# Antibody Fv mutations at the interface with eIF5A

Target, eukaryotic translation initiation factor 5A (eIF5A): MGDVQEDIDNDSDFQTTESGASQSYPQQCSALRKNGHVIMKGHPCKIVEMSTSKTGKHGHAKVHMVGIDIFTGKKYEDICPSTHNMNVPHVKRNDYQLVDINDGYASLMEDSGETRDDLTVPKNDIGAEITKNFEEGDTLMVTVLSSMGSEVIIGTKPVTK

Starting Fv, with heavy (HC) and light (LC) chains each numbered sequentially: VH: EVQLQQSGAELVKPGSSVKISCKTSGDFFIYLVRNWVKQSHGKSLEWIGNILPLIDDTRYNQKFKGKATLTVDKSSSTAYIQLNSLTSEDSAVYYCARGLNTFGRASDFIMAYWGQGTTLTVSS VL: DIVMTQSPASLSASVGDTVTITCRASEFIKNYLTWYQQKQGGSPQLLVYAASNLADAVPSRFSGSGSGTQFSLKINRLQPEDFGTYYCQHSRSRHPAFGGGTKLEIK

Modelled complex:
Amino acid sequence: MGDVQEDIDNDSDFQTTESGASQSYPQQCSALRKNGHVIMKGHPCKIVEMSTSKTGKHGHAKVHMVGIDIFTGKKYEDICPSTHNMNVPHVKRNDYQLVDINDGYASLMEDSGETRDDLTVPKNDIGAEITKNFEEGDTLMVTVLSSMGSEVIIGTKPVTK
Amino acid sequence: EVQLQQSGAELVKPGSSVKISCKTSGDFFIYLVRNWVKQSHGKSLEWIGNILPLIDDTRYNQKFKGKATLTVDKSSSTAYIQLNSLTSEDSAVYYCARGLNTFGRASDFIMAYWGQGTTLTVSS
Amino acid sequence: DIVMTQSPASLSASVGDTVTITCRASEFIKNYLTWYQQKQGGSPQLLVYAASNLADAVPSRFSGSGSGTQFSLKINRLQPEDFGTYYCQHSRSRHPAFGGGTKLEIK
Repeated sequence: MGDVQEDIDNDSDFQTTESGASQSYPQQCSALRKNGHVIMKGHPCKIVEMSTSKTGKHGHAKVHMVGIDIFTGKKYEDICPSTHNMNVPHVKRNDYQLVDINDGYASLMEDSGETRDDLTVPKNDIGAEITKNFEEGDTLMVTVLSSMGSEVIIGTKPVTK
Repeated sequence: EVQLQQSGAELVKPGSSVKISCKTSGDFFIYLVRNWVKQSHGKSLEWIGNILPLIDDTRYNQKFKGKATLTVDKSSSTAYIQLNSLTSEDSAVYYCARGLNTFGRASDFIMAYWGQGTTLTVSS
Repeated sequence: DIVMTQSPASLSASVGDTVTITCRASEFIKNYLTWYQQKQGGSPQLLVYAASNLADAVPSRFSGSGSGTQFSLKINRLQPEDFGTYYCQHSRSRHPAFGGGTKLEIK
């Protein structure tokens, strides 16, 4: 781990001293890229804007970032010296076939053929779309976003075959 | 450091309602659920349900639907369980617990942090 | 519903002993099995998750094993602070369920 000793920030927004695998990993701000991810003020964000500026005669470069929370869509901004670390969340999107809706729970089939039934259909417009299309007999895939210990159904798409 | 602090013991009459609070000190982490667990005297643990503050999503053990209502107030970093139509069978210790902050399925139910418990006594 | 059956319900052992507590699921739960310790007067504390991963600060004399429907918690070189009640819990389906508990008493 070739991290510099200066200002490695282990007091990340997560309080991640929990018993288990880390929800994030450190990354130098200069290595962050637009459309990548970063934790901003405790929120897992997709970076939608980045700029770099140098302040002062001997100033270190500073990275200004604008991020959108991947779950809520809220906008966050942060500024980080280019040599400092920020935390990058682990983010995963999995598509599952929706095989049933029962009592507000989605039954989702993995590629293996195994099912899971622990996720709820969202109580929002996306959830209403999922329910309507499923009840009309459509074959649907749902997209599950996993990050920060949450798993949430965030989208649907038809199977066109 | 995350700690869960629950409201104090309650002594109530049958037929009433009670609301138990669970306040997070440190970061109130909206991405992890708050679980509620019942332990009757000398008995095992029963999962009541949980709430995900991120989207105010609730999940209930079917046994507790109609008995328990889970809510959260993000501004005060506090989760609540309200128990209605109380009977002596509702006398128990009630715990709040937070899921494990890890990457992977089912971390919601791996309860890494527990409140100190709230004793509810329903006496005739 | 998935039912968790723990055995034994109670167990007496001496300091220094090795003990094993078992937990059986009524259905296949992969490795979605968690162990908790509850000392008298205290809240449950996480010991093991995903069948075999030790939680932070848990002594290495604890170990979990098993998959599918059969699981074990082993405690080597039993210490006075280990007595209390141990619970298994599955997290495979839409709501978790706990086993009935195993009370470990020190002789």

All structures and binding effects here are computed predictions, not measurements.

## CDR-H3, CDR-L3 and neighbouring loops

Trial 1. What does HC A106G + LC H95S do?

Result: Predicted affinity increases, and this becomes the working design. Neither original residue touches the target steadily. HC Gly106 now grazes target Asp118, LC Ser95 stays out of contact, and HC Phe103 gains packing against target Gln23. Glycine's flexibility may help CDR-H3 settle, but neither mutation can be credited alone.

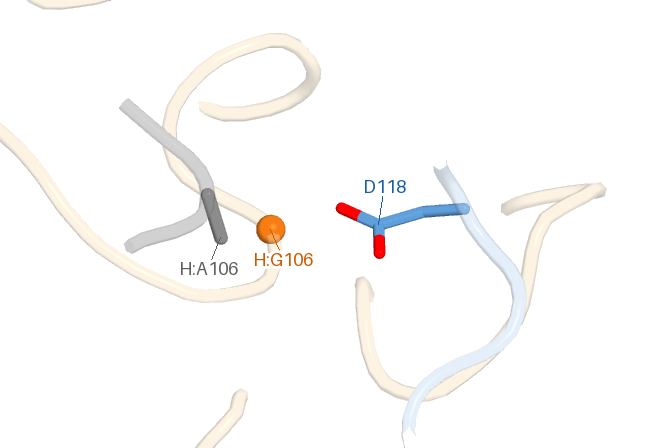
HC A106G beside target Asp118, with the old side chain gray, the new one orange and target residues blue. Here and below, any dashes link polar atoms that lie close in one sampled model; a bond that most other predictions lack is treated as absent in the text.

Trial 2. How does HC R59V + HC T102N + LC R94Y compare?

Result: It is predicted to bind far worse and is discarded. In the working design, both arginines lie against target Tyr105. HC Arg59 also hydrogen-bonds to the target Asp118 backbone and LC Arg94 to target Asn102, while HC Thr102 makes only glancing contact. Losing those long hydrogen-bond donors may be costly, but the variant cannot be reliably placed on the target.

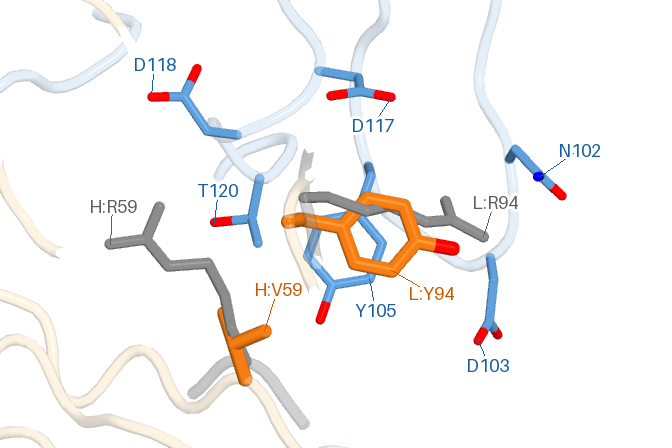
LC R94Y + HC R59V near target Asn102, Tyr105, Asp117 and Asp118.

Trial 3. What happens with HC L100F + HC F103W?

Result: Predicted affinity is about the same, so the working design stays. HC residue 100 moves from target Glu18 to Ser19. The larger HC Trp103 trades target Gln23 for Lys92 and Glu151, and the HC Gly104 backbone bonds to that glutamate. HC Arg59 loses its packing against target Thr120, so gains and losses may cancel.

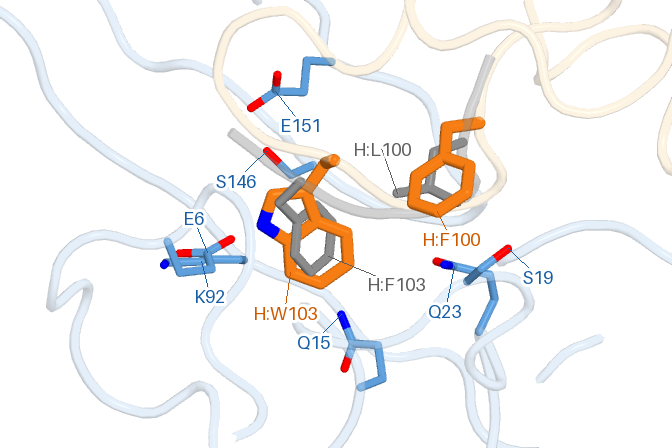
HC F103W + HC L100F near target Ser19, Gln23, Lys92 and Glu151.

Trial 4. What is the effect of HC L32W + LC L54I?

Result: The predicted effect is neutral, and neither mutation is kept. HC Trp32 retains leucine's contact with target Gly149 and also reaches Gln23 and Met148. However, HC Asn101 loses a backbone hydrogen bond to target Gln23 and HC Phe103 leaves it, suggesting competition for that surface. LC residue 54 gives up only a faint contact with target Ser19.

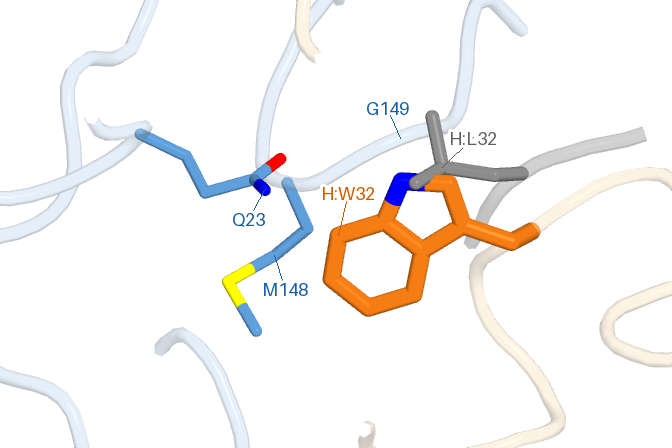
HC L32W with target Gln23, Met148 and Gly149.

Trial 5. How does HC F28Y + LC R94H fare?

Result: It is expected to bind about equally well and is not carried forward. HC Tyr28 stays against target Gly42 and adds Met148. LC His94 loses arginine's hydrogen bonds to target Asn102, but still rests against Tyr105 and Asp117 and forms new bonds to the latter. Those bonds may compensate.

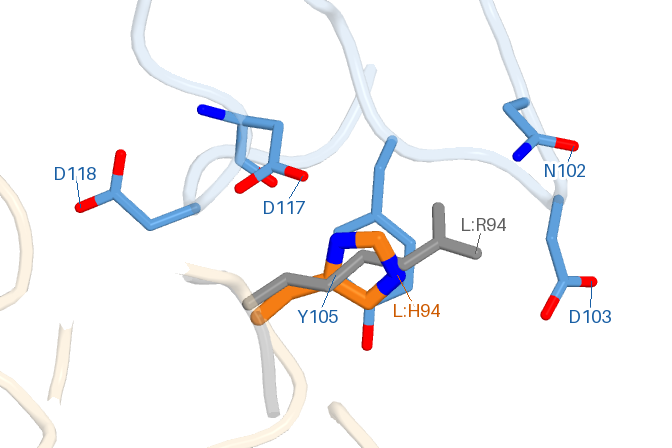
LC R94H near target Asn102, Tyr105 and Asp117.

## Arginines across the interface

Trial 6. What follows from HC R59D + LC Y32W + LC R92K?

Result: Predicted affinity decreases sharply, and the working design stands. HC Asp59 only skims target Tyr105, losing the Thr120 packing and Asp118 backbone bond. LC Lys92 loses arginine's bond to the target Thr115 backbone, and LC Trp32 hardly engages. The Fv shifts, and the salt bridge from HC Lys65 to target Asp103 breaks. A short, negative side chain plausibly suits this acidic region poorly, though its effect is not isolated.

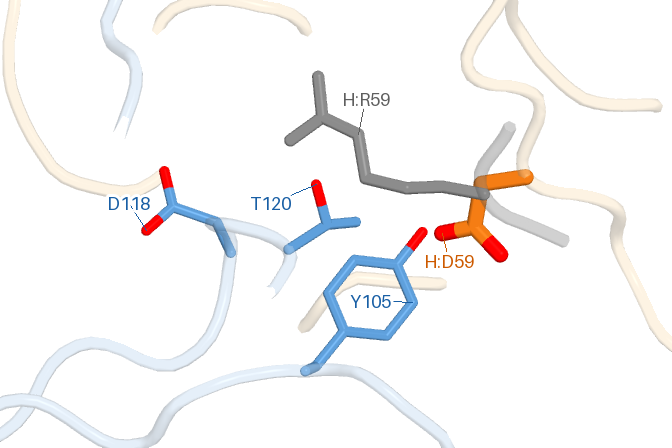
HC R59D with target Tyr105, Asp118 and Thr120.

Trial 7. What does HC T58D + HC R98G + HC N101Y do?

Result: The variant is expected to be a much weaker binder and is dropped. Beforehand, HC Arg98 forms a salt bridge with target Glu18, HC Asn101 bonds through its backbone to target Glu18 and Gln23, and HC Thr58 is peripheral. Glycine cannot supply that charge, and tyrosine may crowd the site, but there is no dependable model of the complex to check.

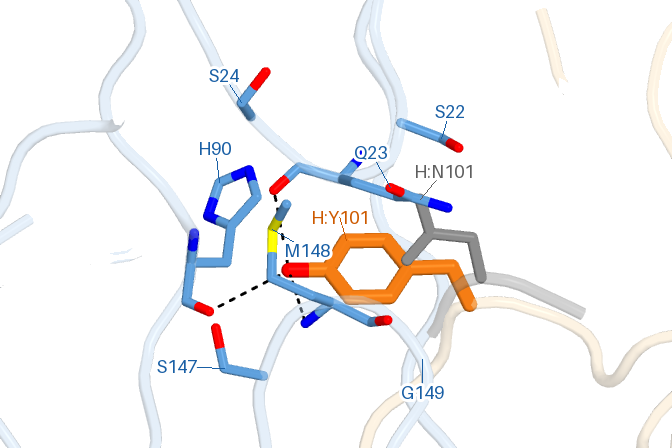
HC N101Y near target Gln23, Met148 and Gly149.

Trial 8. How does HC T102I + HC R105P + LC R92S compare?

Result: The predicted effect is strongly negative, so the set is rejected. In the working design, HC Arg105 pairs with target Glu114 and lies against Arg116. Both it and LC Arg92 hydrogen-bond to the target Thr115 backbone, while HC Thr102 scarcely touches the target. Removing both donors could release this segment, although the variant's placement is too uncertain to tell.

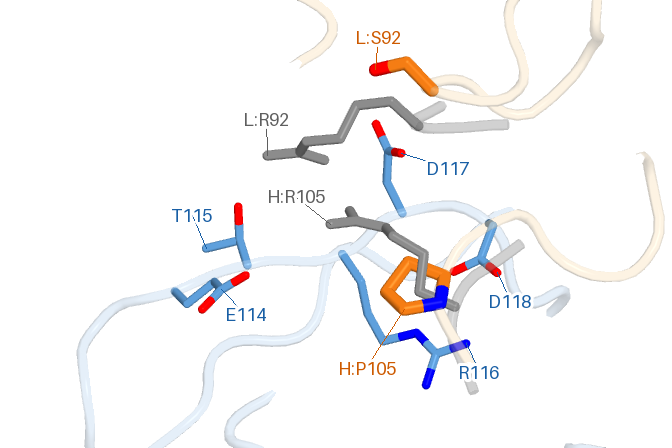
HC R105P + LC R92S near target Glu114, Thr115 and Arg116.

## HC Tyr31 and the CDR-H3 loop

Trial 9. What happens with HC Y31N + LC Y32F?

Result: The pair is expected to reduce affinity and is not kept. HC Tyr31 hydrogen-bonds to target His43 and Asp69 and nestles against His43, Pro44, Phe71 and Met148. Of these, the smaller asparagine holds only Met148, though its backbone still bonds to target Ser150. New packing between LC Phe32 and target Phe14 apparently does not compensate.

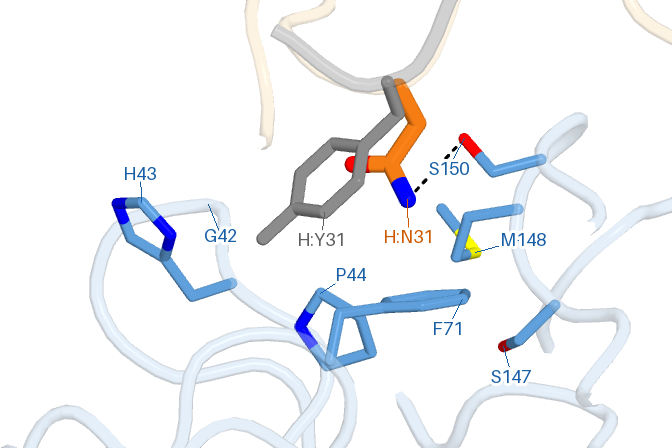
HC Y31N near target His43, Pro44, Phe71 and Met148.

Trial 10. What is the effect of HC T102I + HC F103T + HC R105P?

Result: This variant is predicted to bind better and becomes the working design. HC Ile102 settles against target Gly20. The compact HC Thr103 leaves target Gln23, His90 and Ser147, keeps Ser146, and adds Gly149 and Glu151. HC Pro105 loses arginine's polar contacts but stays against target Arg116, while the HC Gly104 backbone gains a bond to target Glu151.

A stiffer, less bulky loop may fit more closely. Trial 8 shares HC T102I + HC R105P, so the contrast points to keeping LC Arg92, adding HC F103T, or both.

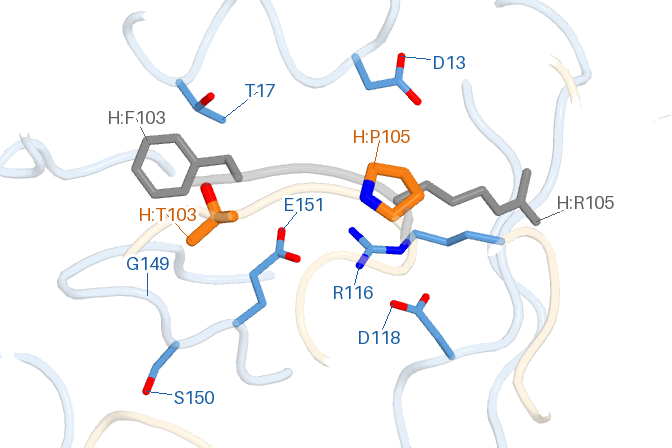
HC F103T + HC R105P near target Arg116, Gly149 and Glu151.

Trial 11. How does HC Y31H + HC T103R + HC I110V fare?

Result: Predicted affinity decreases greatly, and the mutations are discarded. HC His31 preserves much of tyrosine's packing but not its hydrogen bonds to target His43 and Asp69. HC Arg103 abandons threonine's contacts for a backbone bond with target Gln15, and HC Val110 merely brushes target Phe14. The losses at either HC 31 or HC 103 could explain the drop.

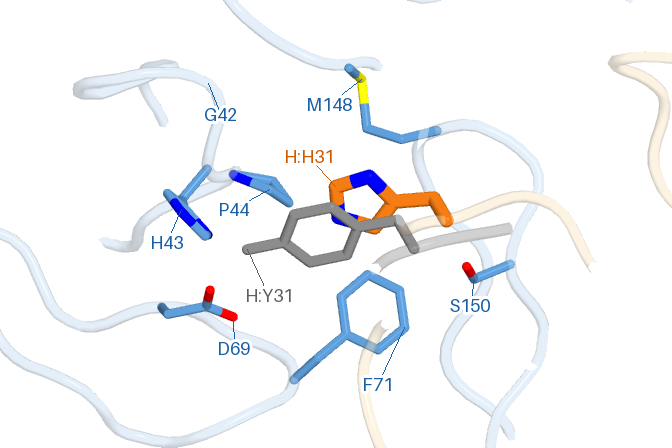
HC Y31H near target His43, Asp69, Phe71 and Met148.

Trial 12. What follows from HC Y31F + HC P105E + HC F109H?

Result: A much weaker binder is expected, so the working design is unchanged. Phenylalanine lacks the hydroxyl that HC Tyr31 offers target His43 and Asp69. Glutamate replaces the rigid proline against target Arg116, and histidine makes the ring against target Asp118 more polar. Any of these might matter, but no trustworthy pose emerges to distinguish them.

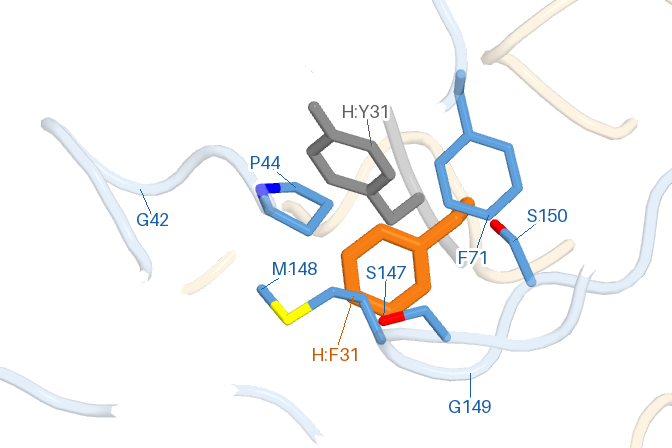
HC Y31F laid onto the working design's pose, near target Pro44, Phe71 and Met148.

Trial 13. What does HC Y31R + HC N101H + HC T103R do?

Result: It is predicted to bind far worse and is set aside. HC Arg31 bonds to target His43 and the Gly42 backbone but loses Asp69 and Phe71. HC His101 swaps a bond to the target Gly149 backbone for one to Gln23. HC Arg103 reaches target Gln15 but sits near Lys92, where like charges may repel. HC Arg59 also loses its bond to target Asp118.

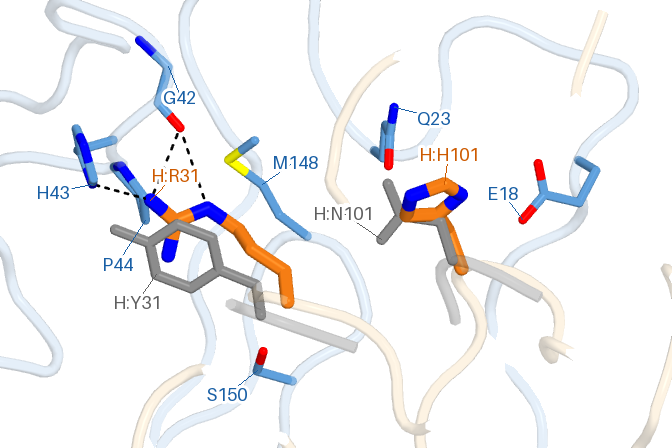
HC Y31R + HC N101H near target Gln23, Gly42, His43 and Met148.

## Contacts around the binding site

Trial 14. What happens with HC L54I + LC S93T?

Result: Predicted affinity is essentially unchanged, and the pair is not adopted. HC Ile54 meets target Phe71 as leucine does, consistent with either aliphatic shape suiting that ring. LC Thr93, like serine, only grazes target Asp117.

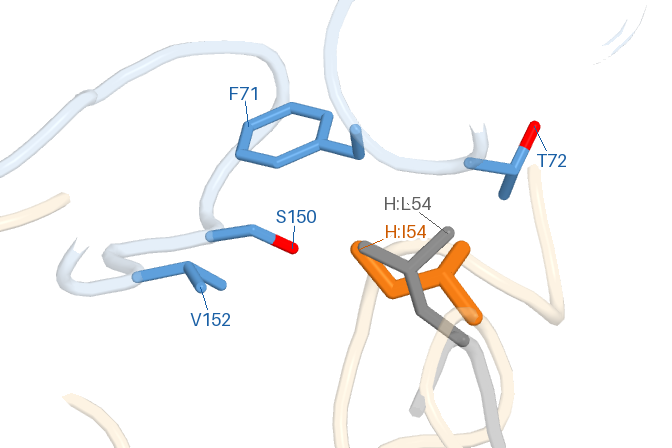
HC L54I near target Phe71, Thr72 and Val152.

Trial 15. How does HC F28H + LC F28E compare?

Result: The predicted effect is negligible, so the working design stays. HC His28 keeps contact with target Gly42 but loses Lys41, and LC residue 28 has no lasting contact in either form. LC Arg92 gains a salt bridge to target Glu114 without evident net benefit.

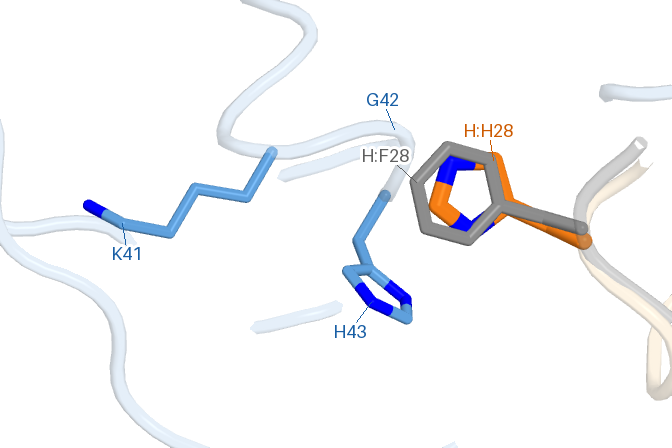
HC F28H with target Lys41, Gly42 and His43.

Trial 16. What is the effect of HC N101T + HC I102T + LC Y49T?

Result: The variant is predicted to bind about as well and is not kept. HC Thr101 leaves target Gln23 but bonds backbone to backbone with Gly149. HC Thr102 loses the packing against target Gly20, and LC Thr49 loses the bond to the target Ser19 backbone. The Fv shifts and HC Leu100 meets target Glu18, which may offset these losses.

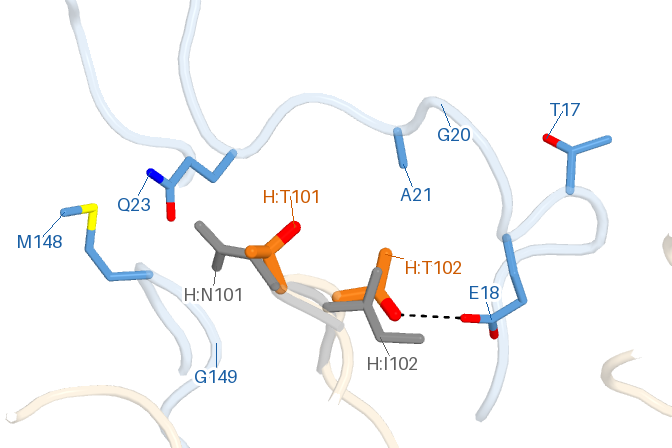
HC N101T + HC I102T near target Glu18, Gly20, Gln23 and Gly149.

## The whole interface

The best design comes from trial 10 and is predicted to bind far better than the start. It carries HC T102I + HC F103T + HC R105P + HC A106G + LC H95S.

Final sequence: VH: EVQLQQSGAELVKPGSSVKISCKTSGDFFIYLVRNWVKQSHGKSLEWIGNILPLIDDTRYNQKFKGKATLTVDKSSSTAYIQLNSLTSEDSAVYYCARGLNITGPGSDFIMAYWGQGTTLTVSS VL: DIVMTQSPASLSASVGDTVTITCRASEFIKNYLTWYQQKQGGSPQLLVYAASNLADAVPSRFSGSGSGTQFSLKINRLQPEDFGTYYCQHSRSRSPAFGGGTKLEIK

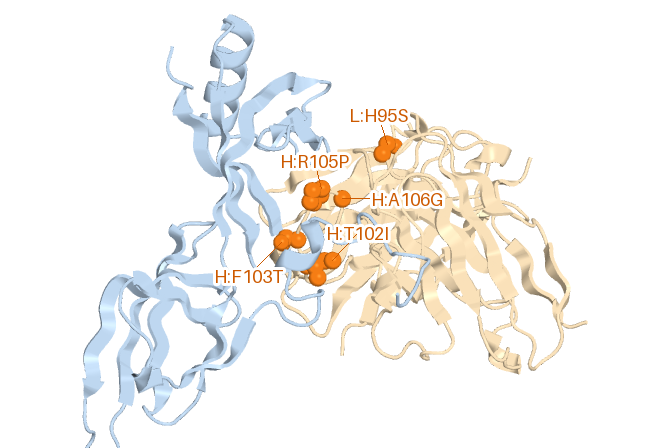
The final complex, with the target pale blue, the binder pale orange and side chains that differ from the start as orange spheres.

The predictions favor tyrosine at HC 31, with a ring against target Pro44, Phe71 and Met148 and a hydroxyl for His43 and Asp69. Every variant replacing it is predicted to bind worse, although each carries other mutations. Leucine or isoleucine at HC 54 covers target Phe71.

Along the target's acidic face, they favor hydrogen-bond donors and positive charge: HC Arg59, LC Arg92, and arginine or histidine at LC 94. HC Lys65 and LC Lys30 supply salt bridges to target Asp103 and Glu114, respectively.

In CDR-H3, they favor the compact combination of HC Ile102, Thr103, Gly104, Pro105 and Gly106, whose backbone bonds to target Arg116, Asp118 and Glu151. Larger aromatics at HC 32, 100 and 103 bring no predicted gain. Judging from combined mutations, the predictions favor avoiding aspartate or valine at HC 59, arginine at HC 103, and the loss of HC Tyr31, HC Arg98 or LC Arg92.